# Reshaping a nanobody against dihydroneopterin aldolase

The target was dihydroneopterin aldolase from an Elusimicrobiota bacterium: MDAINVIGIELWLKLGCTPAERAFPQRVELDVRLEGDWAAAGRWDDLARSVDYAAVTAGLRRLLEKKPRRLLETVAEDAARWVLKRTPARAVGIKARKRALPGIRFAEVEIYRAAAR

The starting binder was a 125-residue nanobody: QVQLQESGGGLVQAGGSLRLSCAASGRTSSIYFMGWFRQAPGKEREFVATIDWSDGSTYYTDSVKGRFTISRDNAKNTVYLQMNSLKPDDTAVYYCAALLVYYDSSGRYVGERYWGQGTQVTVSS

Backbone model:
Amino acid sequence: MDAINVIGIELWLKLGCTPAERAFPQRVELDVRLEGDWAAAGRWDDLARSVDYAAVTAGLRRLLEKKPRRLLETVAEDAARWVLKRTPARAVGIKARKRALPGIRFAEVEIYRAAAR
Amino acid sequence: QVQLQESGGGLVQAGGSLRLSCAASGRTSSIYFMGWFRQAPGKEREFVATIDWSDGSTYYTDSVKGRFTISRDNAKNTVYLQMNSLKPDDTAVYYCAALLVYYDSSGRYVGERYWGQGTQVTVSS
């Protein structure tokens, strides 16, 4: 299925397993894969049939910066639910990653969710 | 296990500048982030700015963007806050903070936050 990818959305989230970590904004990077029928937007050069990346980014930032979370998995789930609710995407892939401990470059969660009926 | 020593606070007129410094000592190898928070009278302590100790990435609260700059000197384990175009609303006690993340001797994941004693910044009109 055709996809629009918004790669490297930088967020600063109150995130972590400990209260100390949640007191500091932590850098989290998101990749959002929006699967859908994008052929009409491409065929007709029609922005209205596509996805507004600025609106997606702003909406996710507002959603995710609002409350502290313990798990990166929860960040990914909340992002996926929001995208499916607010865009015409048929499915969404979320990669969420943060810097891990020394010796590990990133910890990354990857999920895939399809729109339900 | 980390001690934080702030300096550089004081009284300044609106539009002026101050530079805060915070030197860390002790278990500095576990520092993940350093940053600045502030607390105005009758208000909760609020986040101002942070810097990632590994790659130098910075983040600011909206009210200080474009006016404040956080920077570091890794050799001295010191973080700085350059505050320009100061406003009366910036009046607060400014606290240096450090977030340490490590595994303890039992292998447990530990996140700890340390505070300095604070330095007063007063901006008069």

Residues are numbered sequentially along each chain, not by an antibody scheme. All structures and binding effects described here were predicted by computation, and none was measured.

On the target, Trp12, Phe24 and Pro25 offered a nonpolar patch to the binder's CDRs and framework. Arg27 and Arg99 faced aspartates and serines in CDR2, while CDR3 reached a helix carrying Ala20, Glu21 and Ala23, and a loop carrying Leu101. Each mutant was made from the best design so far, called the working design.

## CDR3 and the target helix

Introducing Y102W gave a decline in predicted binding. Neither the tyrosine nor the tryptophan at this CDR3 position kept a steady hold on the target, so the contacts did not explain the loss. The starting sequence remained the working design.

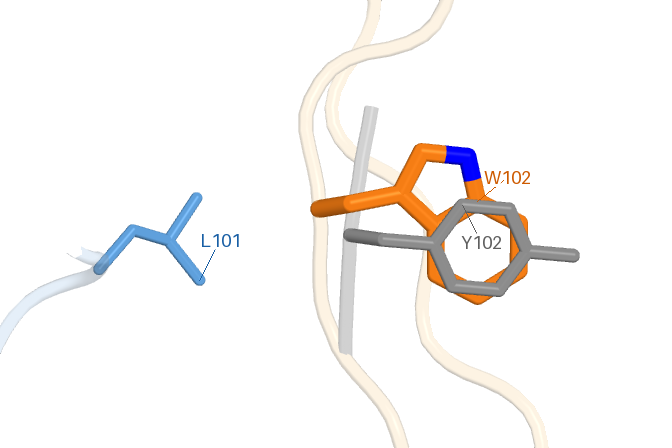
Y102W is shown near target Leu101, with the old side chain gray, the new one orange and target residues blue. In every panel, a dashed line is a polar contact in that particular model; a bond that most other predictions lack is treated as absent in the text.

With the working design as the baseline, R113I raised predicted affinity. The CDR3 arginine had lain against target Ala20, Ala23 and Phe24, none of which could pair with its charge. Isoleucine kept the contacts with Ala20 and Phe24, and a compact hydrocarbon probably suited that surface better. The mutation was carried forward.

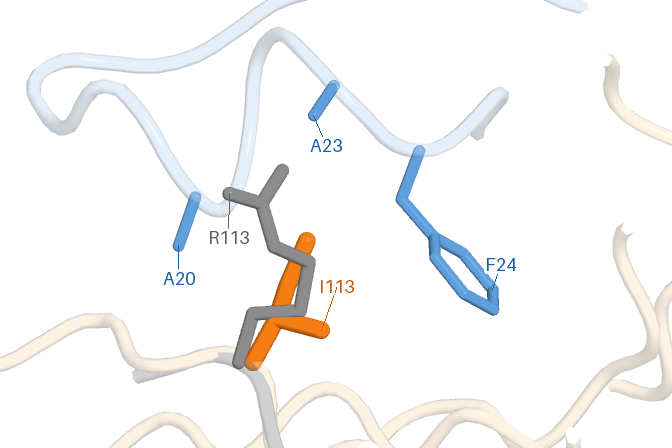
R113I is shown with target Ala20, Ala23 and Phe24.

According to the structural model, S57Y+Y109F+G111Y decreased binding. In CDR2, Tyr57 traded the serine's hydrogen bond to target Arg27 for one to Glu10. In CDR3, Phe109 reached target Pro102 but gave up Thr18 and the hydrogen bond to Glu21, while Tyr111 met Glu21 and bonded to the backbone of Ala100. Binder Leu99 and Tyr103 also lost contacts. The new interactions apparently did not repay the old, though no single mutation could be blamed, and the set was dropped.

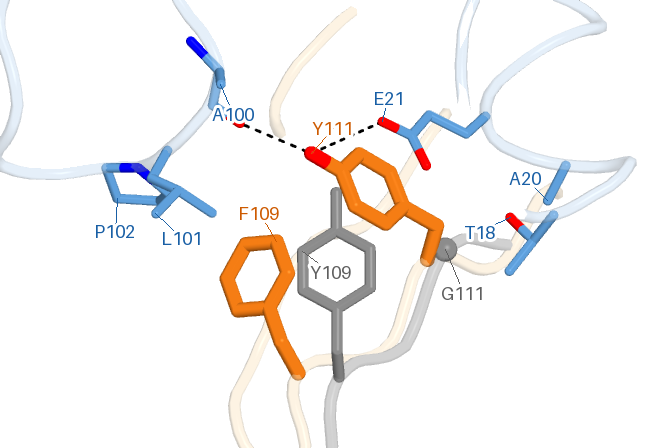
Y109F and G111Y are shown with target Thr18, Ala20, Glu21, Ala100, Leu101 and Pro102.

## Around target Phe24 and Trp12

G35V+T50M+L99I made the binder neither clearly better nor worse in the prediction. Val35 in CDR1 reached target Phe24, which glycine had only grazed. However, Met50 in CDR2 lost target Trp12, Ile99 in CDR3 lost Ala20 and Glu21, and the salt bridge from binder Asp55 to target Arg27 disappeared. Gains and losses may have cancelled, and the working design stood.

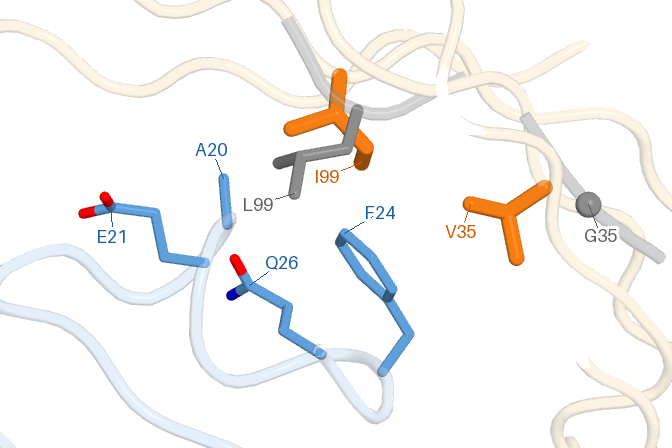
L99I and G35V are shown with target Ala20, Glu21, Phe24 and Gln26.

The modelled interaction between the target and the T58F+L99G+I113H mutant suffered badly. Binder Leu99 had covered target Ala20, Glu21 and Phe24, and glycine left nothing in its place. His113 still touched target Ala20 and Phe24, adding a hydrogen bond to the Ala20 backbone, while Phe58 in CDR2 found no lasting partner. Losing the leucine was a plausible cause, but it was not tested alone. None of these mutations was kept.

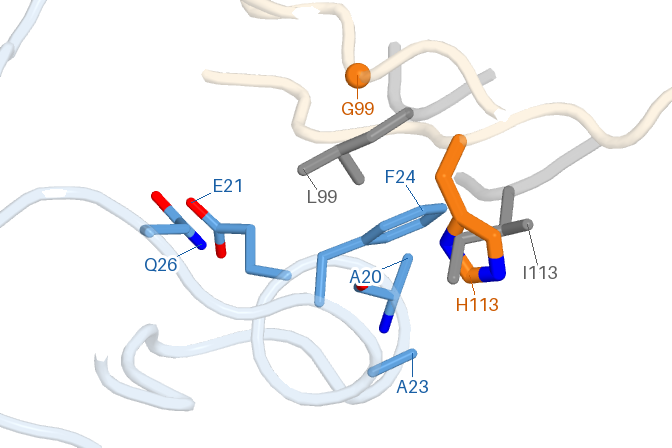
I113H and L99G are shown with target Ala20, Glu21, Ala23, Phe24 and Gln26.

The F33Y mutant was predicted to gain affinity. Its CDR1 ring stayed against target Trp12 and Phe24, and the residue now also touched Gln26 and hydrogen-bonded to the Arg27 backbone. Neighbouring binder Tyr32 picked up Gln26 too. The hydroxyl seemed to add a polar anchor at no cost to the aromatic contacts, and Tyr33 joined the working design.

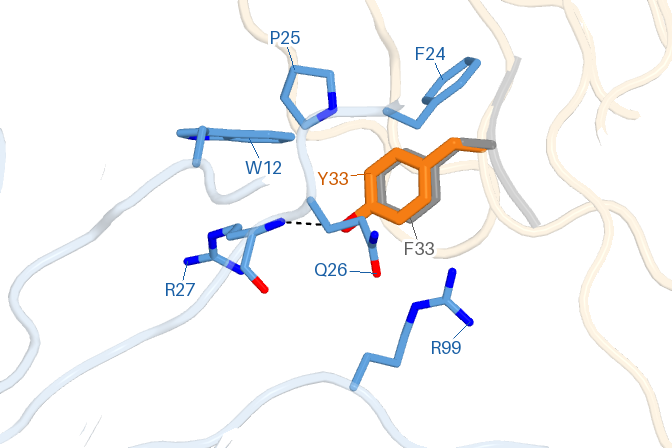
F33Y is shown with target Trp12, Phe24, Pro25, Gln26, Arg27 and Arg99.

## The Leu101 loop and the CDR2 flank

Introducing Y103W gave no real shift in predicted binding. Tryptophan preserved this CDR3 position's contact with target Leu101 and added a hydrogen bond to the Pro102 backbone. Such a bond can be worth little if it merely replaces one to water. The binder kept Tyr103.

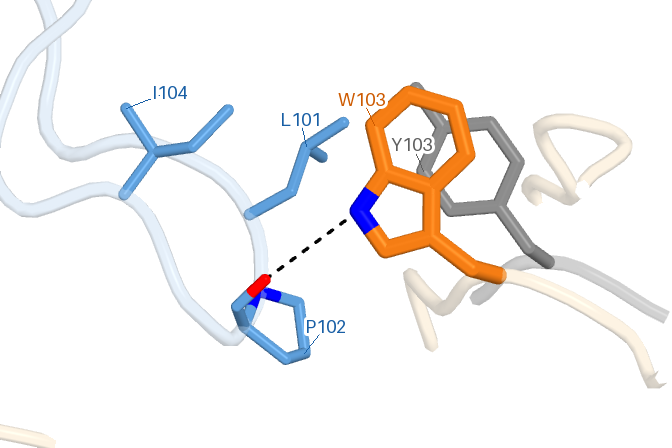
Y103W is shown with target Leu101, Pro102 and Ile104.

Against the working design, G35I+S57D+Y59E sharply lowered predicted affinity. The mutant could not be placed reliably on the target, so its contacts were unknown. Beforehand, binder Ser57 and Tyr59 had both rested on target Trp12, with Tyr59 also covering Pro25. Carboxylates would probably suit that nonpolar surface poorly, and Ile35 may have crowded target Phe24. The set was discarded.

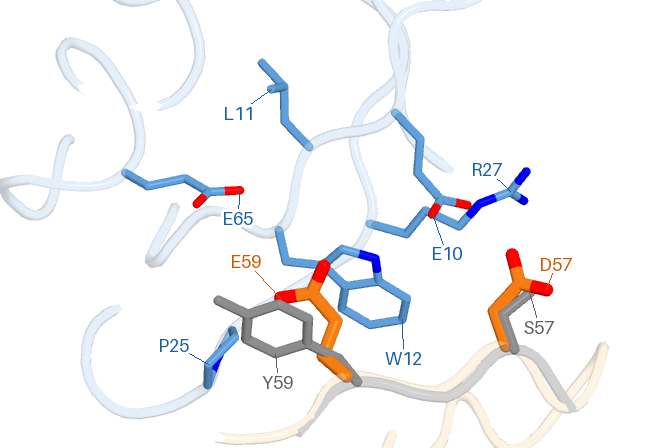
Y59E and S57D are shown with the mutant laid onto the earlier design's pose, near target Glu10, Trp12, Pro25 and Arg27.

In the structural model, G35P+Y109R+G111I increased binding. Pro35 settled against target Phe24, as did the binder's framework Phe47. Arg109 gave up the tyrosine's contacts with target Thr18 and Glu21, but kept Leu101 and bonded to the Ala100 backbone. Ile111 took over contact with Glu21. Elsewhere, binder Asp52 gained a salt bridge to target Arg27, and binder Tyr32 gained a bond to the Leu101 backbone while losing other contacts. This mutant alone could not apportion the credit, and all three mutations were carried forward.

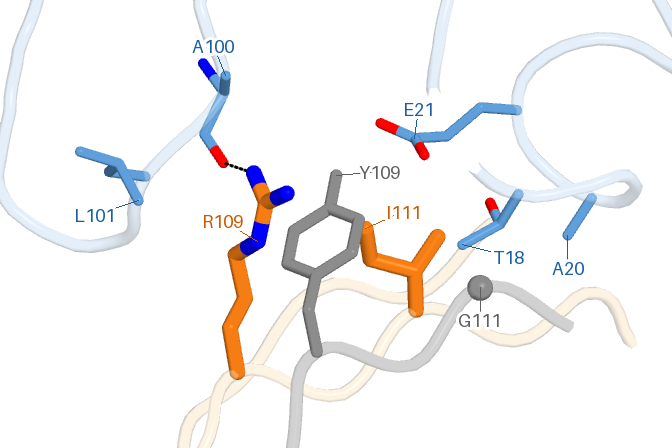
Y109R and G111I are shown with target Thr18, Ala20, Glu21, Ala100 and Leu101.

S57P left the binder's computed affinity about where it was. Proline still lay against target Trp12 and Arg27 but could not make the serine's hydrogen bond to Arg27, and binder Ser54 lost its bond to target Arg99. Neither bond therefore looked essential. Ser57 stayed.

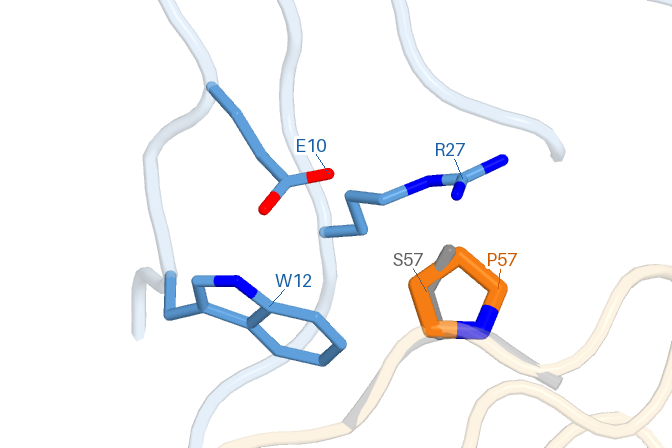
S57P is shown with target Glu10, Trp12 and Arg27.

The predicted interaction between the target and the R109G mutant was essentially unaffected. Glycine lost the bond to the target's Ala100 backbone and only brushed Leu101. Binder Val101 and Tyr103 came into contact with that leucine, however, and Tyr32 rearranged its bonds to reach Ala100, so nearby residues may have compensated. Arg109 was retained.

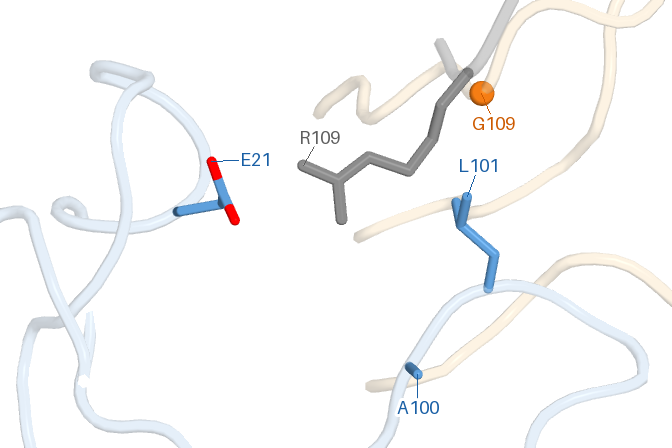
R109G is shown with target Glu21, Ala100 and Leu101.

The Y32K mutant was predicted to lose affinity. Tyr32 in CDR1 had leaned on target Arg99 and made backbone hydrogen bonds with both Arg99 and Leu101. Lysine held on to Arg99 alone, and placed a positive charge beside it. The links from binder Asp52 to target Arg27 and from binder Arg109 to target Ala100 also went, suggesting that the tyrosine helped seat this whole edge. It was kept.

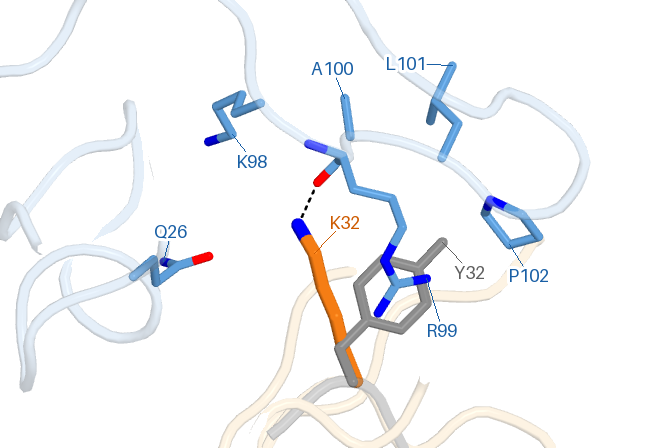
Y32K is shown with target Gln26 and the stretch from Lys98 to Pro102.

## The binder surface facing Phe24

Introducing T50V produced no appreciable change in modelled binding. Valine has nearly the shape of threonine and touched the same target residues, Trp12 and Phe24, so shape probably mattered more here than the hydroxyl. The working design kept Thr50.

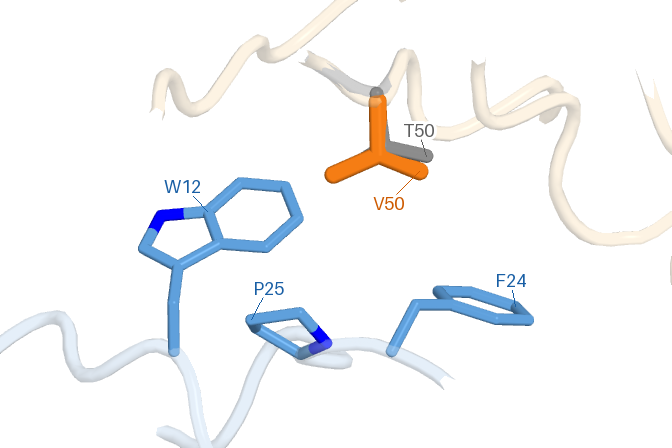
T50V is shown with target Trp12, Phe24 and Pro25.

Relative to the working design, P35G lowered predicted affinity. The restored glycine scarcely reached target Phe24. Binder Phe47 lost that ring too, and binder Leu99 lost target Ala20, although some contacts formed elsewhere. This reversion isolated the proline as a contributor in the earlier triple mutant, probably because it filled space beside Phe24. Pro35 stayed.

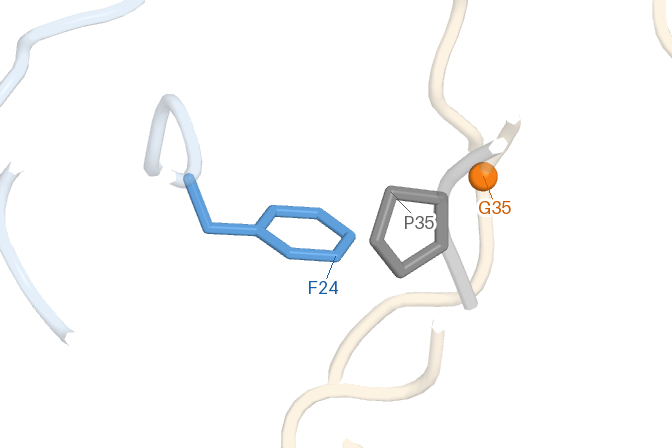
P35G is shown with target Phe24.

According to the model, P35L greatly decreased binding. Leucine itself touched target Phe24, but binder Phe37 and Thr50 both lost that ring, and Ser57 lost its bond to target Arg27. The larger side chain seemed to wedge Phe24 away from its other partners. A size limit would also fit the neutral mutant containing Val35 and the poor one containing Ile35, though both carried other mutations. Leucine was rejected.

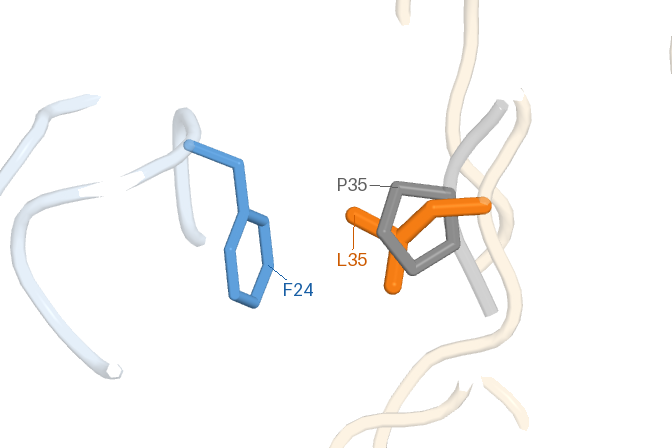
P35L is shown with target Phe24.

## CDR3 and CDR1 along the target backbone

R109N made little difference to how well the binder was predicted to bind. Asparagine stayed against target Leu101 and lost the bond to the Ala100 backbone. Together with the glycine result, this suggested that the arginine side chain contributed little. The working design was unchanged.

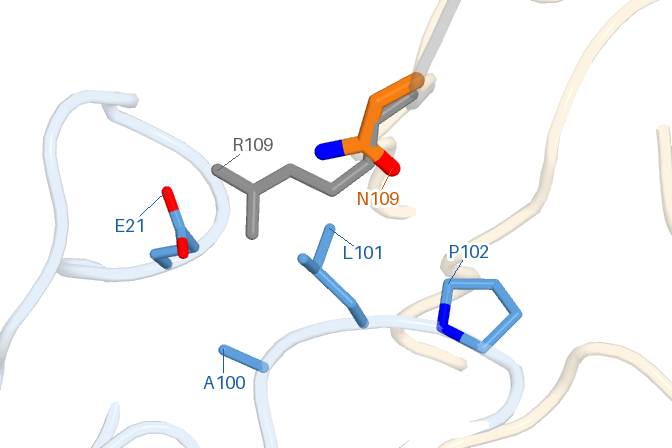
R109N is shown with target Glu21, Ala100, Leu101 and Pro102.

The computed interaction between the target and the Y33F+Y102Q+Y103F mutant suffered severely. Phe33 lost the bond to the target's Arg27 backbone, along with Trp12 and Phe24, and only skimmed Gln26. In CDR3, Gln102 found no steady partner and Phe103 let go of target Pro102. Binder Tyr32 also lost its backbone bonds, and Asp52 its bridge to target Arg27. The result agreed with the earlier benefit of Tyr33, but the CDR3 mutations may have shared the blame. None was kept.

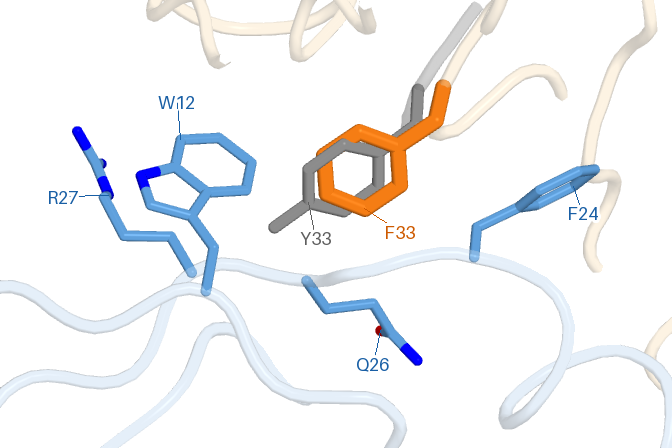
Y33F is shown with target Trp12, Phe24, Gln26 and Arg27.

## The whole interface

The best design carried F33Y+G35P+Y109R+G111I+R113I and was predicted to bind far better than the start, with a confidently modelled interface.

Its sequence was: QVQLQESGGGLVQAGGSLRLSCAASGRTSSIYYMPWFRQAPGKEREFVATIDWSDGSTYYTDSVKGRFTISRDNAKNTVYLQMNSLKPDDTAVYYCAALLVYYDSSGRRVIEIYWGQGTQVTVSS

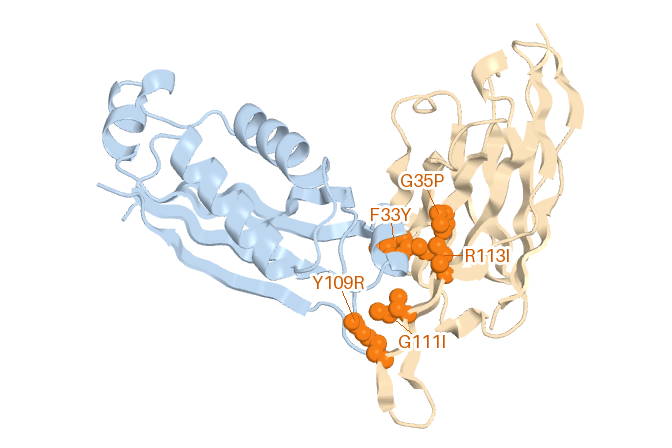
The final complex is shown with the target pale blue, the binder pale orange and the side chains that differ from the start as orange spheres.

The predictions favored a snug, largely nonpolar enclosure for target Phe24, built from binder Tyr33, Pro35, Phe37, Phe47, Thr50, Leu99 and Ile113. Position 35 did best with compact proline, position 113 preferred isoleucine to arginine, and position 50 accepted either threonine or valine. Tyrosines were favored at binder positions 32 and 33, where they combined ring contacts with hydrogen bonds to the target backbone. Around these, binder Tyr59 covered target Trp12 and Pro25, and Asp52 and Asp55 paired with the target's arginines, although none of those three was tested alone.

Binder position 109 was tolerant, as were 57 for proline and 103 for tryptophan, while the share due to Ile111 remained unresolved. The predictions argued against glycine or leucine at 35 and lysine at 32. Less directly, from combined mutations, they also argued against stripping the side chain from Leu99 or putting acids at 57 and 59, facing target Trp12.